Side-chain edits in a minibinder against a DUF1990 family protein

The target is a DUF1990 family protein from Leucobacter.

Target sequence: MSPAAQRNEPVRRRSTHQRMPMAYAAVGASSAADLMRFPPEDTTPYEDEVKLGSGQDRFLVASSLLMTWGAQRGAGYTVTDIDPGEGERYTGLTFDDQGRAESGGHAEHQYGPDGEPYLTAGTTAVVDRGAGEAPHAIMVVYTVDEPRRVGFAWGAGDETGAIGEQLLTVEHREDDSVWACARGFMAAAQNGLLGLKGRATLKSELAAAHAQLRALAPHAVVEAGLLPVEAESAAVTDDQTSASESASAAERELP

Starting binder sequence: MKEELEKKLREFVDENVGKLSEKEMIKELKKIAKKFFDENGIDDSFLRDLAIAKALKAYRELQ

The predicted pose of the binder on its target:
């Protein structure tokens, strides 16, 4: 039992294991509860939210979609080159995807119902929002996995798009409502010509955030109306008027 | 129907949580859901995904 033999493994693991340099300095700052009042220096903070409905079923489905790129894809964006990273990442992944010698101490990967793995901290990808915008690199900087709040934060891996960080969450609040939430910040210097360019860029980021949040809503999730209207209406029926739709649905003949 | 599928999946989770990884659990839950839908003539991907998501939540809570 020679202890000297134990010294031979630490030589290295990819010492350049940093997956990509971030394009901004305040990595993780989107987690601050007071982000809107005290954003990172030289940044503009922002937030948005969209009600998704009510109940745990809504929360579970929306959370699973959020953690498997459903907000981005549902907004019509293309997410490519998805790389969860390797080896010594510290998001509960140390490695052997064959299920052998797995560092199971950091929880197993979570998966959506379709078997796609949940994104994890350290995941990198390329996001293409289409319509004349260049694809840009992102990295997931942290995730949220709480009983009533699930999501992830991602940040700019290059300067092609908005330079900053955005946290997207699905929240199941104490009143049983379920919300998709976005909060983030972007470099104020992207205002370009004294704010006109930056306001257009901020406006674009707000529109993109809103589109991603709405993509988690019941209507957007569905393949041709798959959400059970009964389960939905049992949970949330207080503020909408659907009288016109019920009249048209009644005449569907039955095979 | 929804509740019957959820019950079947939850029973499988309870019986197998210490035996299967989450990836393996998903494979089995999908098989159970497919069999259930085939037996009942149902094709409802949202109901399937919801039932599996609820089972996975239970699996994770037992880990």
């Amino acid at each position: 039992m020679s202890p000297a033999a134990q010294r031979n493994e630490p030589v290295r693991r990819r010492s350049t294991h940093q997956r990509m340099p971030m394009a901004y300095a305040a990595v993780g700052a989107s987690s601050a509860a007071d982000l809107m009042r005290f954003p990172p220096e030289d940044t503009t903070p922002y937030e948005d939210e969209v009600k998704l409905g009510s109940g745990q079923d809504r929360f579970l489905v929306a959370s699973s979609l959020l953690m498997t790129w459903g907000a981005q894809r549902g907004a019509g964006y293309t997410v490519t080159d998805i790389d969860p990273g390797e080896g010594e990442r510290y998001t509960g992944l140390t490695f052997d995807d064959q299920g052998r010698a797995e560092s199971g101490g950091h929880a197993e990967h979570q998966y959506g119902p379709d078997g796609e793995p949940y994104l994890t901290a350290g995941t990198t990808a390329v996001v293409d929002r289409g319509a004349g915008e260049a694809p840009h690199a992102i990295m997931v900087v942290y995730t949220v996995d709480e009983p009533r709040r699930v999501g992830f934060a991602w940040g700019a891996g290059d300067e092609t798009g908005a330079i900053g960080e955005q946290l997207l969450t699905v929240e199941h609040r104490e009143d049983d409502s379920v919300w998709a939430c976005a909060r983030g910040f972007m470099a104020a210097a992207q205002n370009g010509l004294l704010g006109l360019k930056g306001r257009a860029t901020l406006k674009s980021e707000l529109a993109a955030a809103h589109a991603q949040l709405r993509a988690l809503a019941p209507h957007a999730v569905v393949e041709a109306g798959l959400l059970p209207v009964e389960a939905e209406s049992a949970a949330v029926t207080d503020d909408q008027t659907s009288a016109s739709e019920s009249a048209s649905a009644a005449e569907r003949e039955l095979p | 129907m929804k509740e019957e599928l959820e019950k079947k999946l939850r029973e499988f989770v309870d019986e197998n949580v210490g035996k299967l990884s989450e990836k393996e659990m998903i494979k089995e839950l999908k098989k159970i859901a497919k069999k259930f839908f085939d037996e009942n003539g149902i094709d409802d991907s949202f109901l399937r995904d919801l039932a599996i998501a609820k089972a996975l939540k239970a699996y994770r809570e037992l880990q």

Every structure and outcome here comes from computational prediction, and none has been measured.

We begin with E22Y, and following this edit, predicted binding is reduced. In the starting design, our first incumbent, E22 sits in helix 2, lies against target Q110 and Y111, and hydrogen-bonds to the backbone of that tyrosine. The variant cannot be placed reliably on the target, so we can only infer that a bulky ring is a poor substitute in this polar contact.

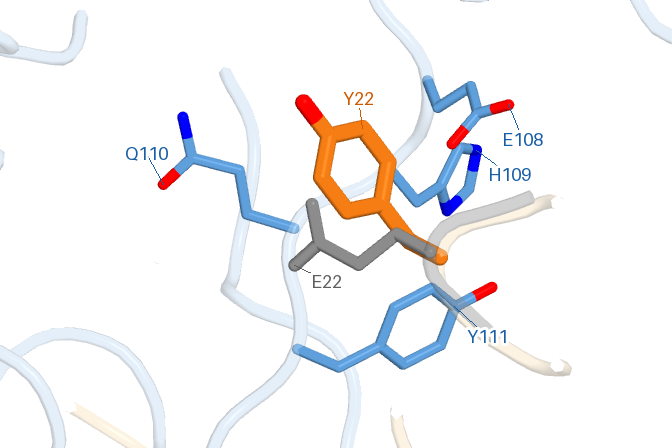
E22Y is laid onto the earlier design's pose near target E108, H109, Q110 and Y111, with the old side chain gray, the new one orange and target residues blue. Here and below, any dashes link polar atoms that lie close in one sampled model; the text goes by what most predictions agree on, which may be fewer bonds.

Judged against the incumbent, A53K confers diminished binding in the prediction. The alanine, in helix 3, just grazes target L60, S64 and P113. We have no dependable pose for the lysine, but a long, charged side chain may be hard to accommodate where a methyl group already reaches the target.

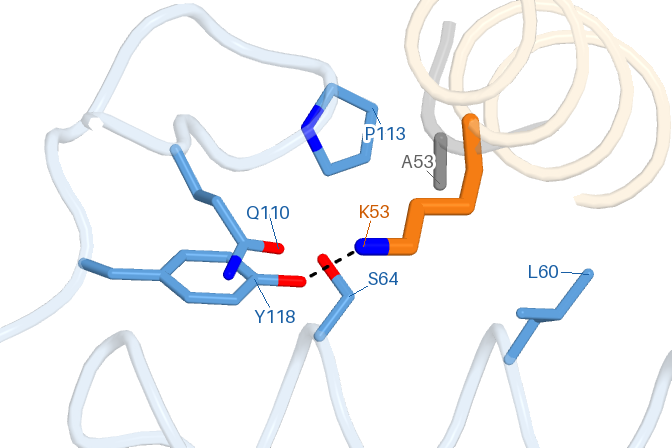
A53K is shown with target L60, S64, Q110, P113 and Y118.

The L50W variant's affinity is estimated to be lower than the incumbent's. L50, a turn earlier in helix 3, rests against D57 and V61 on a target helix. With tryptophan the binder's placement becomes uncertain. Both side chains are hydrophobic, so the likelier trouble is the size and rigidity of the indole ring.

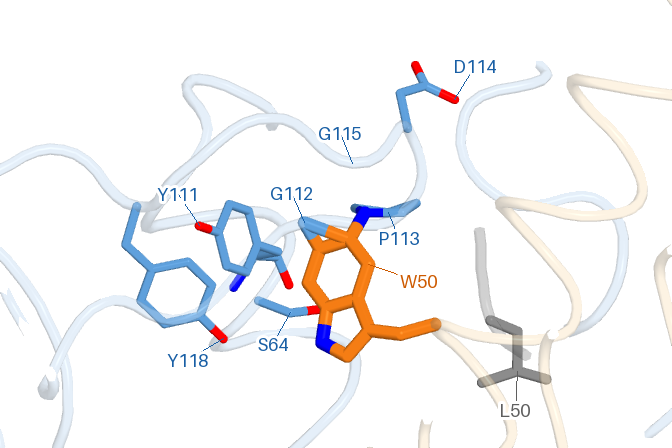
L50W is shown with target S64, Y111 through G115, and Y118.

Now take G18E with K57L, versus the incumbent: weaker, by prediction. G18, in helix 1, has no consistent contact with the target, while K57, in helix 3, lies against target L60. The pair yields no trustworthy pose. Replacing a glycine could strain the binder's backbone, and replacing the lysine could disturb the interface, but this variant cannot separate the two.

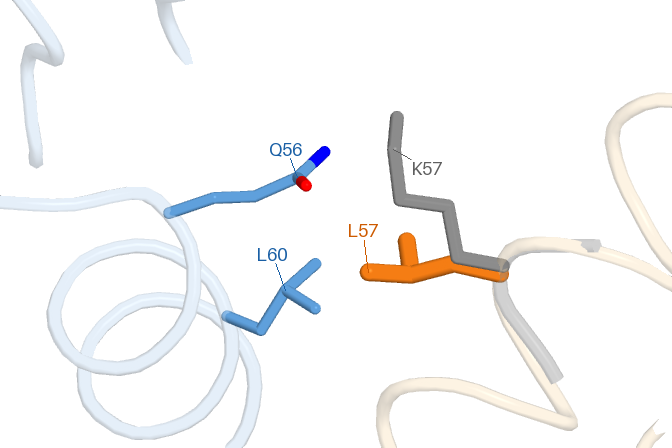
K57L is laid onto the earlier design's pose beside target Q56 and L60.

The F46E variant is predicted to engage the target less strongly than the incumbent does. F46, in helix 3, covers target V61, an aromatic ring against a nonpolar side chain. No clear arrangement emerges with glutamate. Presumably a carboxylate, which prefers to stay in water, makes a poor cover for valine.

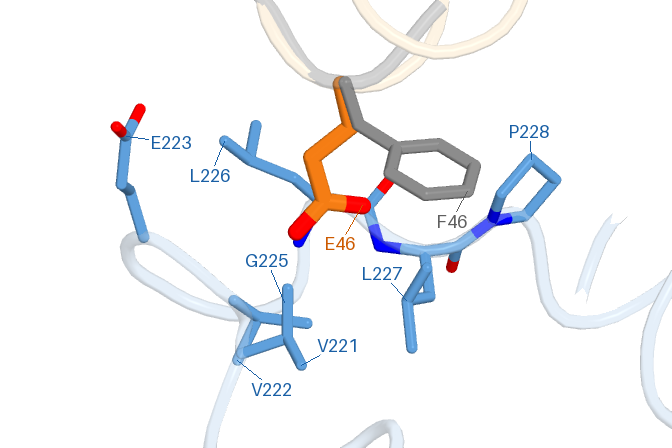
F46E is laid onto the earlier design's pose, with target V221, V222, E223 and G225 through P228 drawn.

What we model next is K57L alone, and it appears to impair binding. The lysine's contact with target L60 again gives way to an uncertain pose, so this edit is unfavorable even without G18E. Leucine might seem a natural partner for leucine. But lysine offers a nonpolar stem with a water-loving tip, and that combination may suit this spot better.

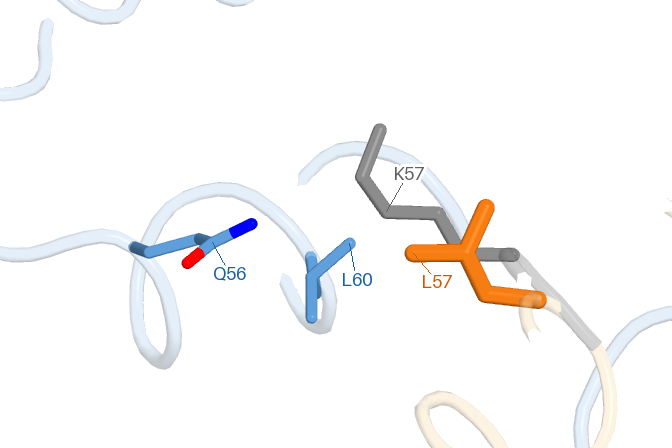
K57L is shown with target Q56 and L60.

Following R60T, computed binding is reduced. R60, in helix 3, leans on target Q110 and hydrogen-bonds to the backbone of target Y111. The threonine variant has no reliable placement. A short, branched side chain probably cannot reach that loop, and threonine is also less comfortable in a helix.

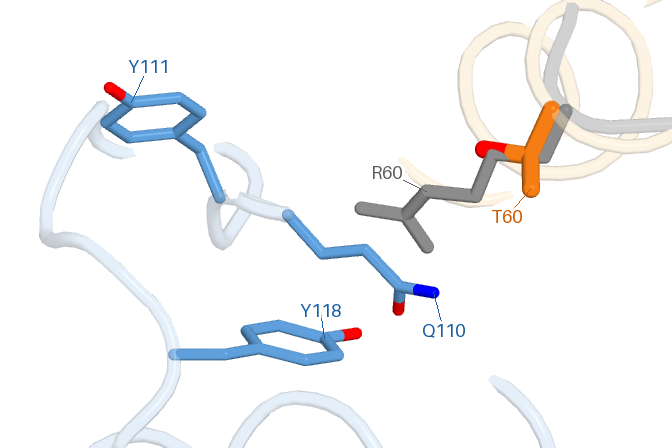
R60T is laid onto the earlier design's pose near target Q110, Y111 and Y118.

Judged against the incumbent, S21N with Q63R confers greatly improved predicted binding. S21, in a binder loop, only brushes target E108, and the asparagine makes no lasting contact. At the binder's C terminus, Q63 has no steady partner, whereas R63 lies against target E108 and forms a salt bridge with it. Binder K30 also gains packing against target D114. The new charge pair is an attractive explanation, though neither edit is tested alone. We carry both forward in the new incumbent.

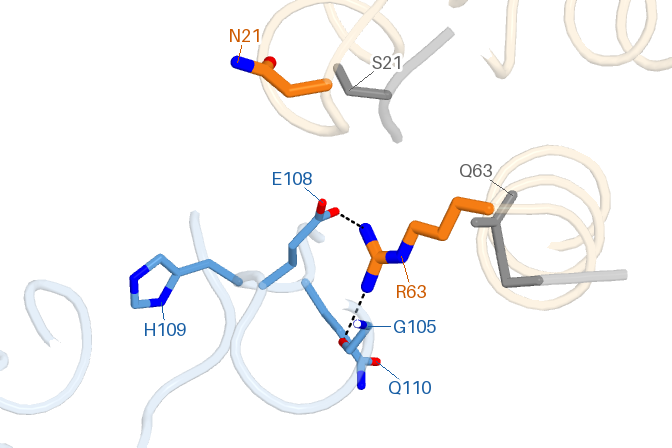
Q63R and S21N are shown with target G105, E108, H109 and Q110.

With I26H and K54R together, affinity is estimated to be far lower than the incumbent's. I26, in helix 2, nestles against Y111, P113 and G115 of the target loop. K54, in helix 3, forms a salt bridge with target D57 and lies along target L60. The variant has no convincing pose. Histidine brings polarity to a largely nonpolar contact, and arginine keeps the charge but changes its shape, so either or both could be responsible.

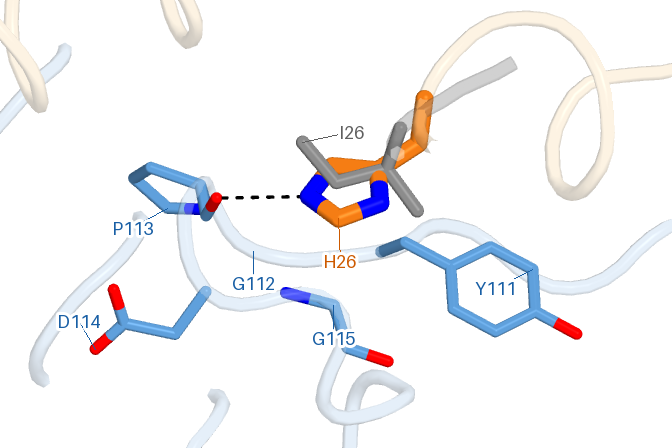
I26H is shown with the target loop from Y111 through G115.

K57L again, now versus the incumbent carrying N21 and R63: much weaker in the model. Here K57 only skims target Q56 and L60, yet leucine once more leaves the binder without a dependable placement. Such light contacts do not explain so large a loss.

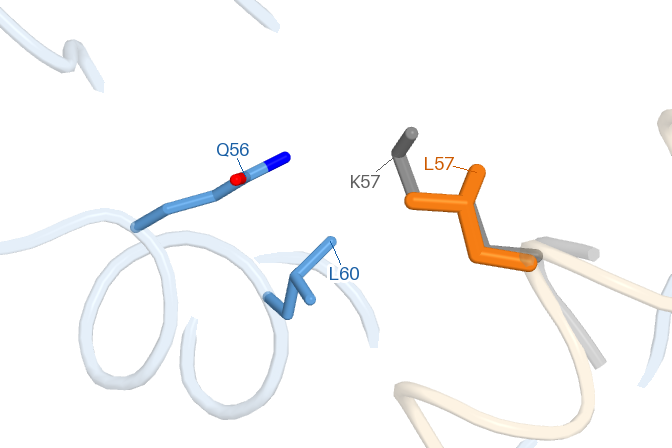
K57L is shown beside target Q56 and L60.

The I26V variant is predicted to engage the target far more strongly than the incumbent does. Valine touches the same target residues as isoleucine, Y111, P113 and G115, so the contacts alone do not account for the gain. It keeps the branched, nonpolar character while being a carbon smaller, which may let the loop sit more comfortably against helix 2. V26 joins N21 and R63 in the incumbent.

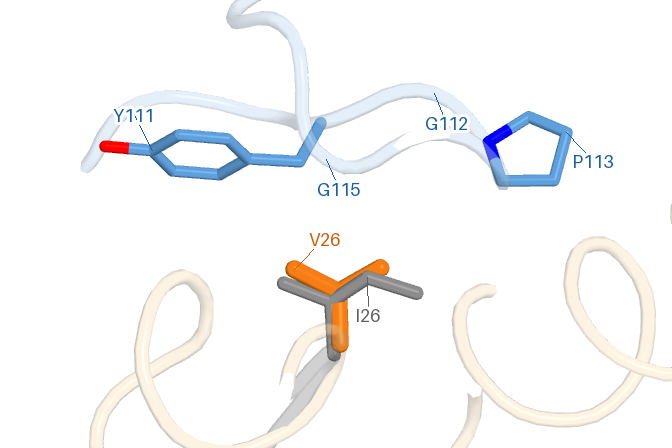
I26V is shown with target Y111, G112, P113 and G115.

What we model in this case is K30Y, and it appears to weaken binding. K30, in helix 2, rests on target D114 and donates a hydrogen bond to its backbone. Tyrosine merely brushes target P113 and D114, and binder A53 loses its packing against target L60. A flexible, positive side chain seems better suited to this acidic part of the loop than a rigid ring.

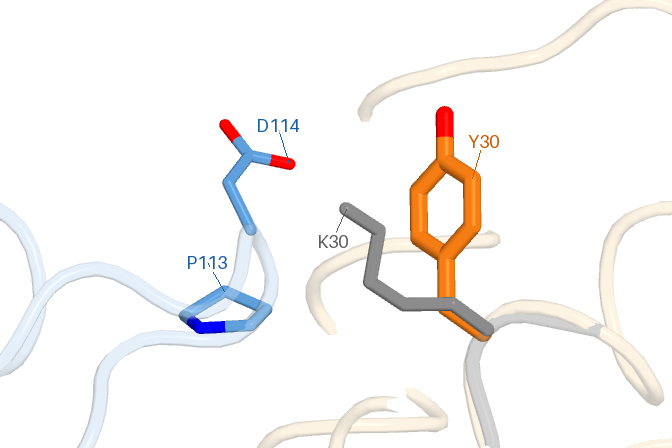
K30Y is shown near target P113 and D114, with the old binder laid onto the new pose.

Following L50A and L56K together, both in helix 3, predicted binding is reduced. A50 keeps the leucine's contact with target D57 but gives up V61. L56 only grazes target Y111, G112 and P113, whereas K56 hydrogen-bonds to target Y118 and the Y111 backbone. The pose also shifts. Binder K30 gains contact with target P113, and binder F46 with target D57, but binder V26 comes away from target Y111 and G115, and binder R48 loses its salt bridge to target D114. The new hydrogen bonds may not repay the disruption around them.

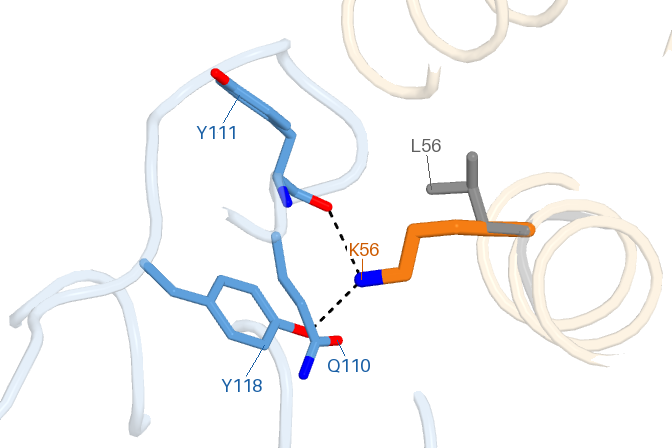
L56K is shown near target Q110, Y111 and Y118, with the old binder laid onto the new pose.

Judged against the incumbent, E22H with K30R confers diminished binding in the model. Histidine removes the like-charge pairing of binder E22 with target E108, keeps a backbone hydrogen bond to E108, and rests against it and target Y111. However, the packing on target Q110 and the hydrogen bond to the Y111 backbone are gone. R30 still touches target D114, but its hydrogen bond moves to the backbone of target P113.

The pose shifts here too. Binder A53 and L56 pick up target P113 and G112, respectively, while binder V26 loses P113. Target D114 parts from both its salt-bridge partner, binder R48, and its like-charged neighbor, binder D49. We cannot blame either edit alone, but relieving repulsion is apparently not enough to offset the losses.

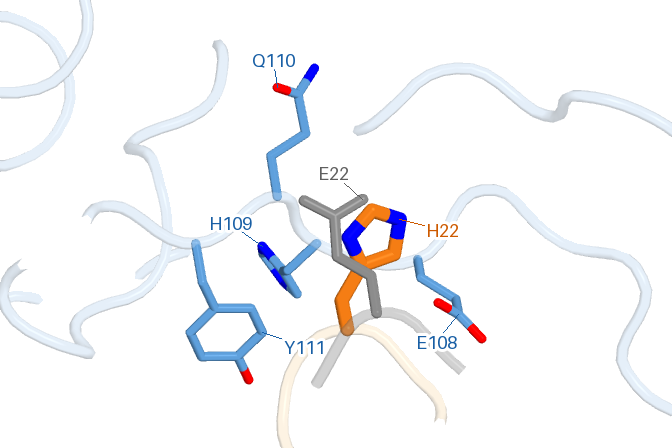
E22H is shown with target E108, H109, Q110 and Y111.

The V26A variant's affinity is estimated to be lower than the incumbent's. Where valine sits snugly against target Y111, P113 and G115, alanine makes only glancing contact with Y111, G112 and G115. The salt bridge from binder R48 to target D114 also disappears. With isoleucine and alanine both ranking below valine, this position seems to have a preferred size, enough to fill the space without crowding it.

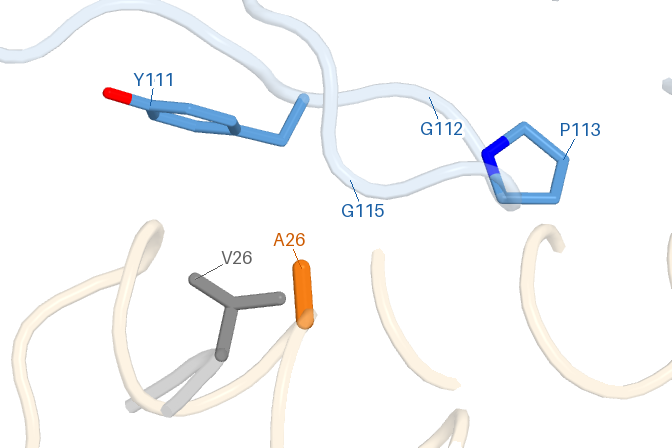
V26A is shown with target Y111, G112, P113 and G115.

L50A on its own, versus the incumbent: stronger, by prediction. Alanine again holds on to target D57 and lets go of V61. Binder F46 gains contact with target D57, while binder R60 loses a hydrogen bond to target Q110. A smaller residue may let helix 3 settle better against the target helix, which would also fit the tryptophan result. And since the same edit ranks lower when paired with L56K, that lysine looks like the liability in the pair. We carry A50 forward.

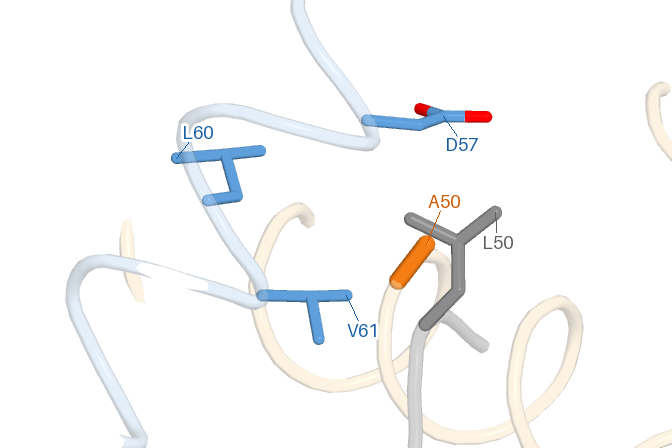
L50A is shown with target D57, L60 and V61.

The K54Y variant is expected to engage the target far less strongly than the incumbent does. Lysine pairs its charge with target D57 and lays its stem against target L60. Tyrosine loses the salt bridge and scarcely reaches L60. The loss plausibly reflects giving up both jobs at once.

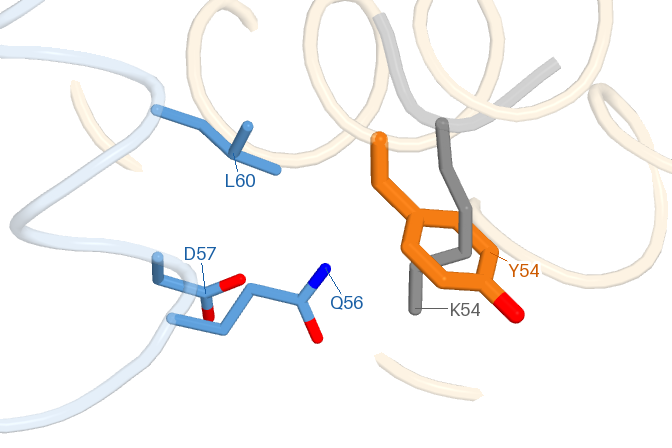
K54Y is shown with target Q56, D57 and L60.

What we model here is F46L, and it appears to impair binding. In the incumbent, the phenylalanine spreads across target D57, R58 and V61, while leucine reaches only V61. Taken with the glutamate result, this suggests that the position needs the breadth of the ring as well as its nonpolar character.

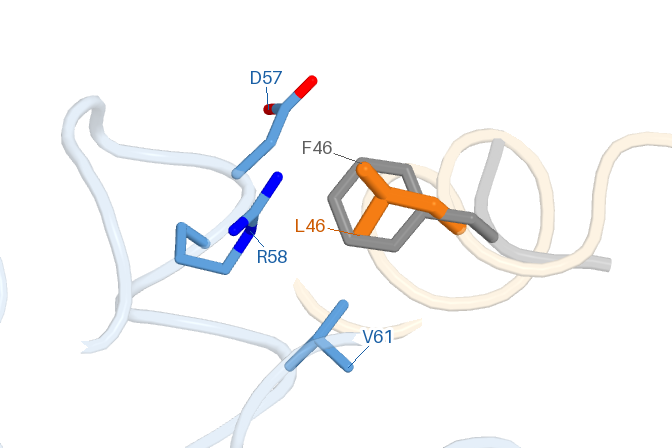
F46L is shown with target D57, R58 and V61.

The best design in the series therefore carries S21N, I26V, L50A and Q63R. It ranks far above the start in predicted binding, and its interface is modeled with confidence.

Final binder sequence: MKEELEKKLREFVDENVGKLNEKEMVKELKKIAKKFFDENGIDDSFLRDAAIAKALKAYRELR

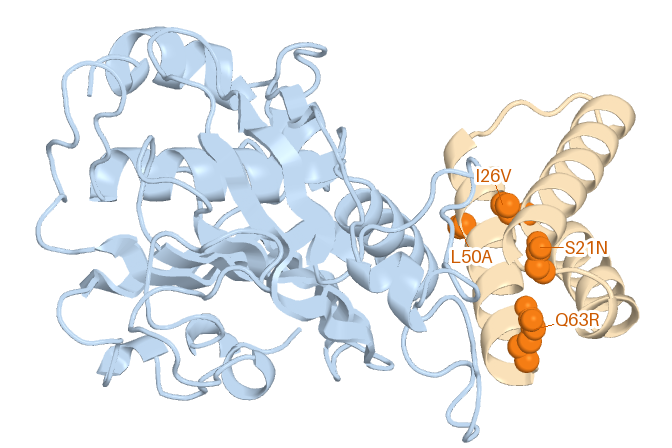
The whole final complex is shown with the target pale blue, the binder pale orange and the side chains that differ from the start as orange spheres.

So what does this target want from a binder? Along the target helix from D57 to V61, the predictions favor a broad aromatic ring at binder position 46, small side chains at 50 and 53, and lysine at 54 to pair with target D57 and lie along L60. They also prefer lysine to leucine at binder position 57, for reasons the contacts leave open.

Along the target loop from E108 to G115, they favor a modest, branched hydrophobe, valine, at binder position 26. Around it, binder E22, K30 and R60 supply polar side chains that reach the loop's backbone. Arginine at binder position 63, facing target E108, is favored too, with the caveat that it is only seen together with N21.

The predictions argue against adding bulk at binder positions 50 and 53, swapping the charged residues at 22, 30 or 54 for tyrosine, and putting lysine at 56, despite its extra hydrogen bonds. They also disfavor trimming too far, as with alanine at 26, leucine at 46 or threonine at 60. What they favor overall is a close fit, with each side chain large enough to reach its partner while leaving room for its neighbors to reach theirs.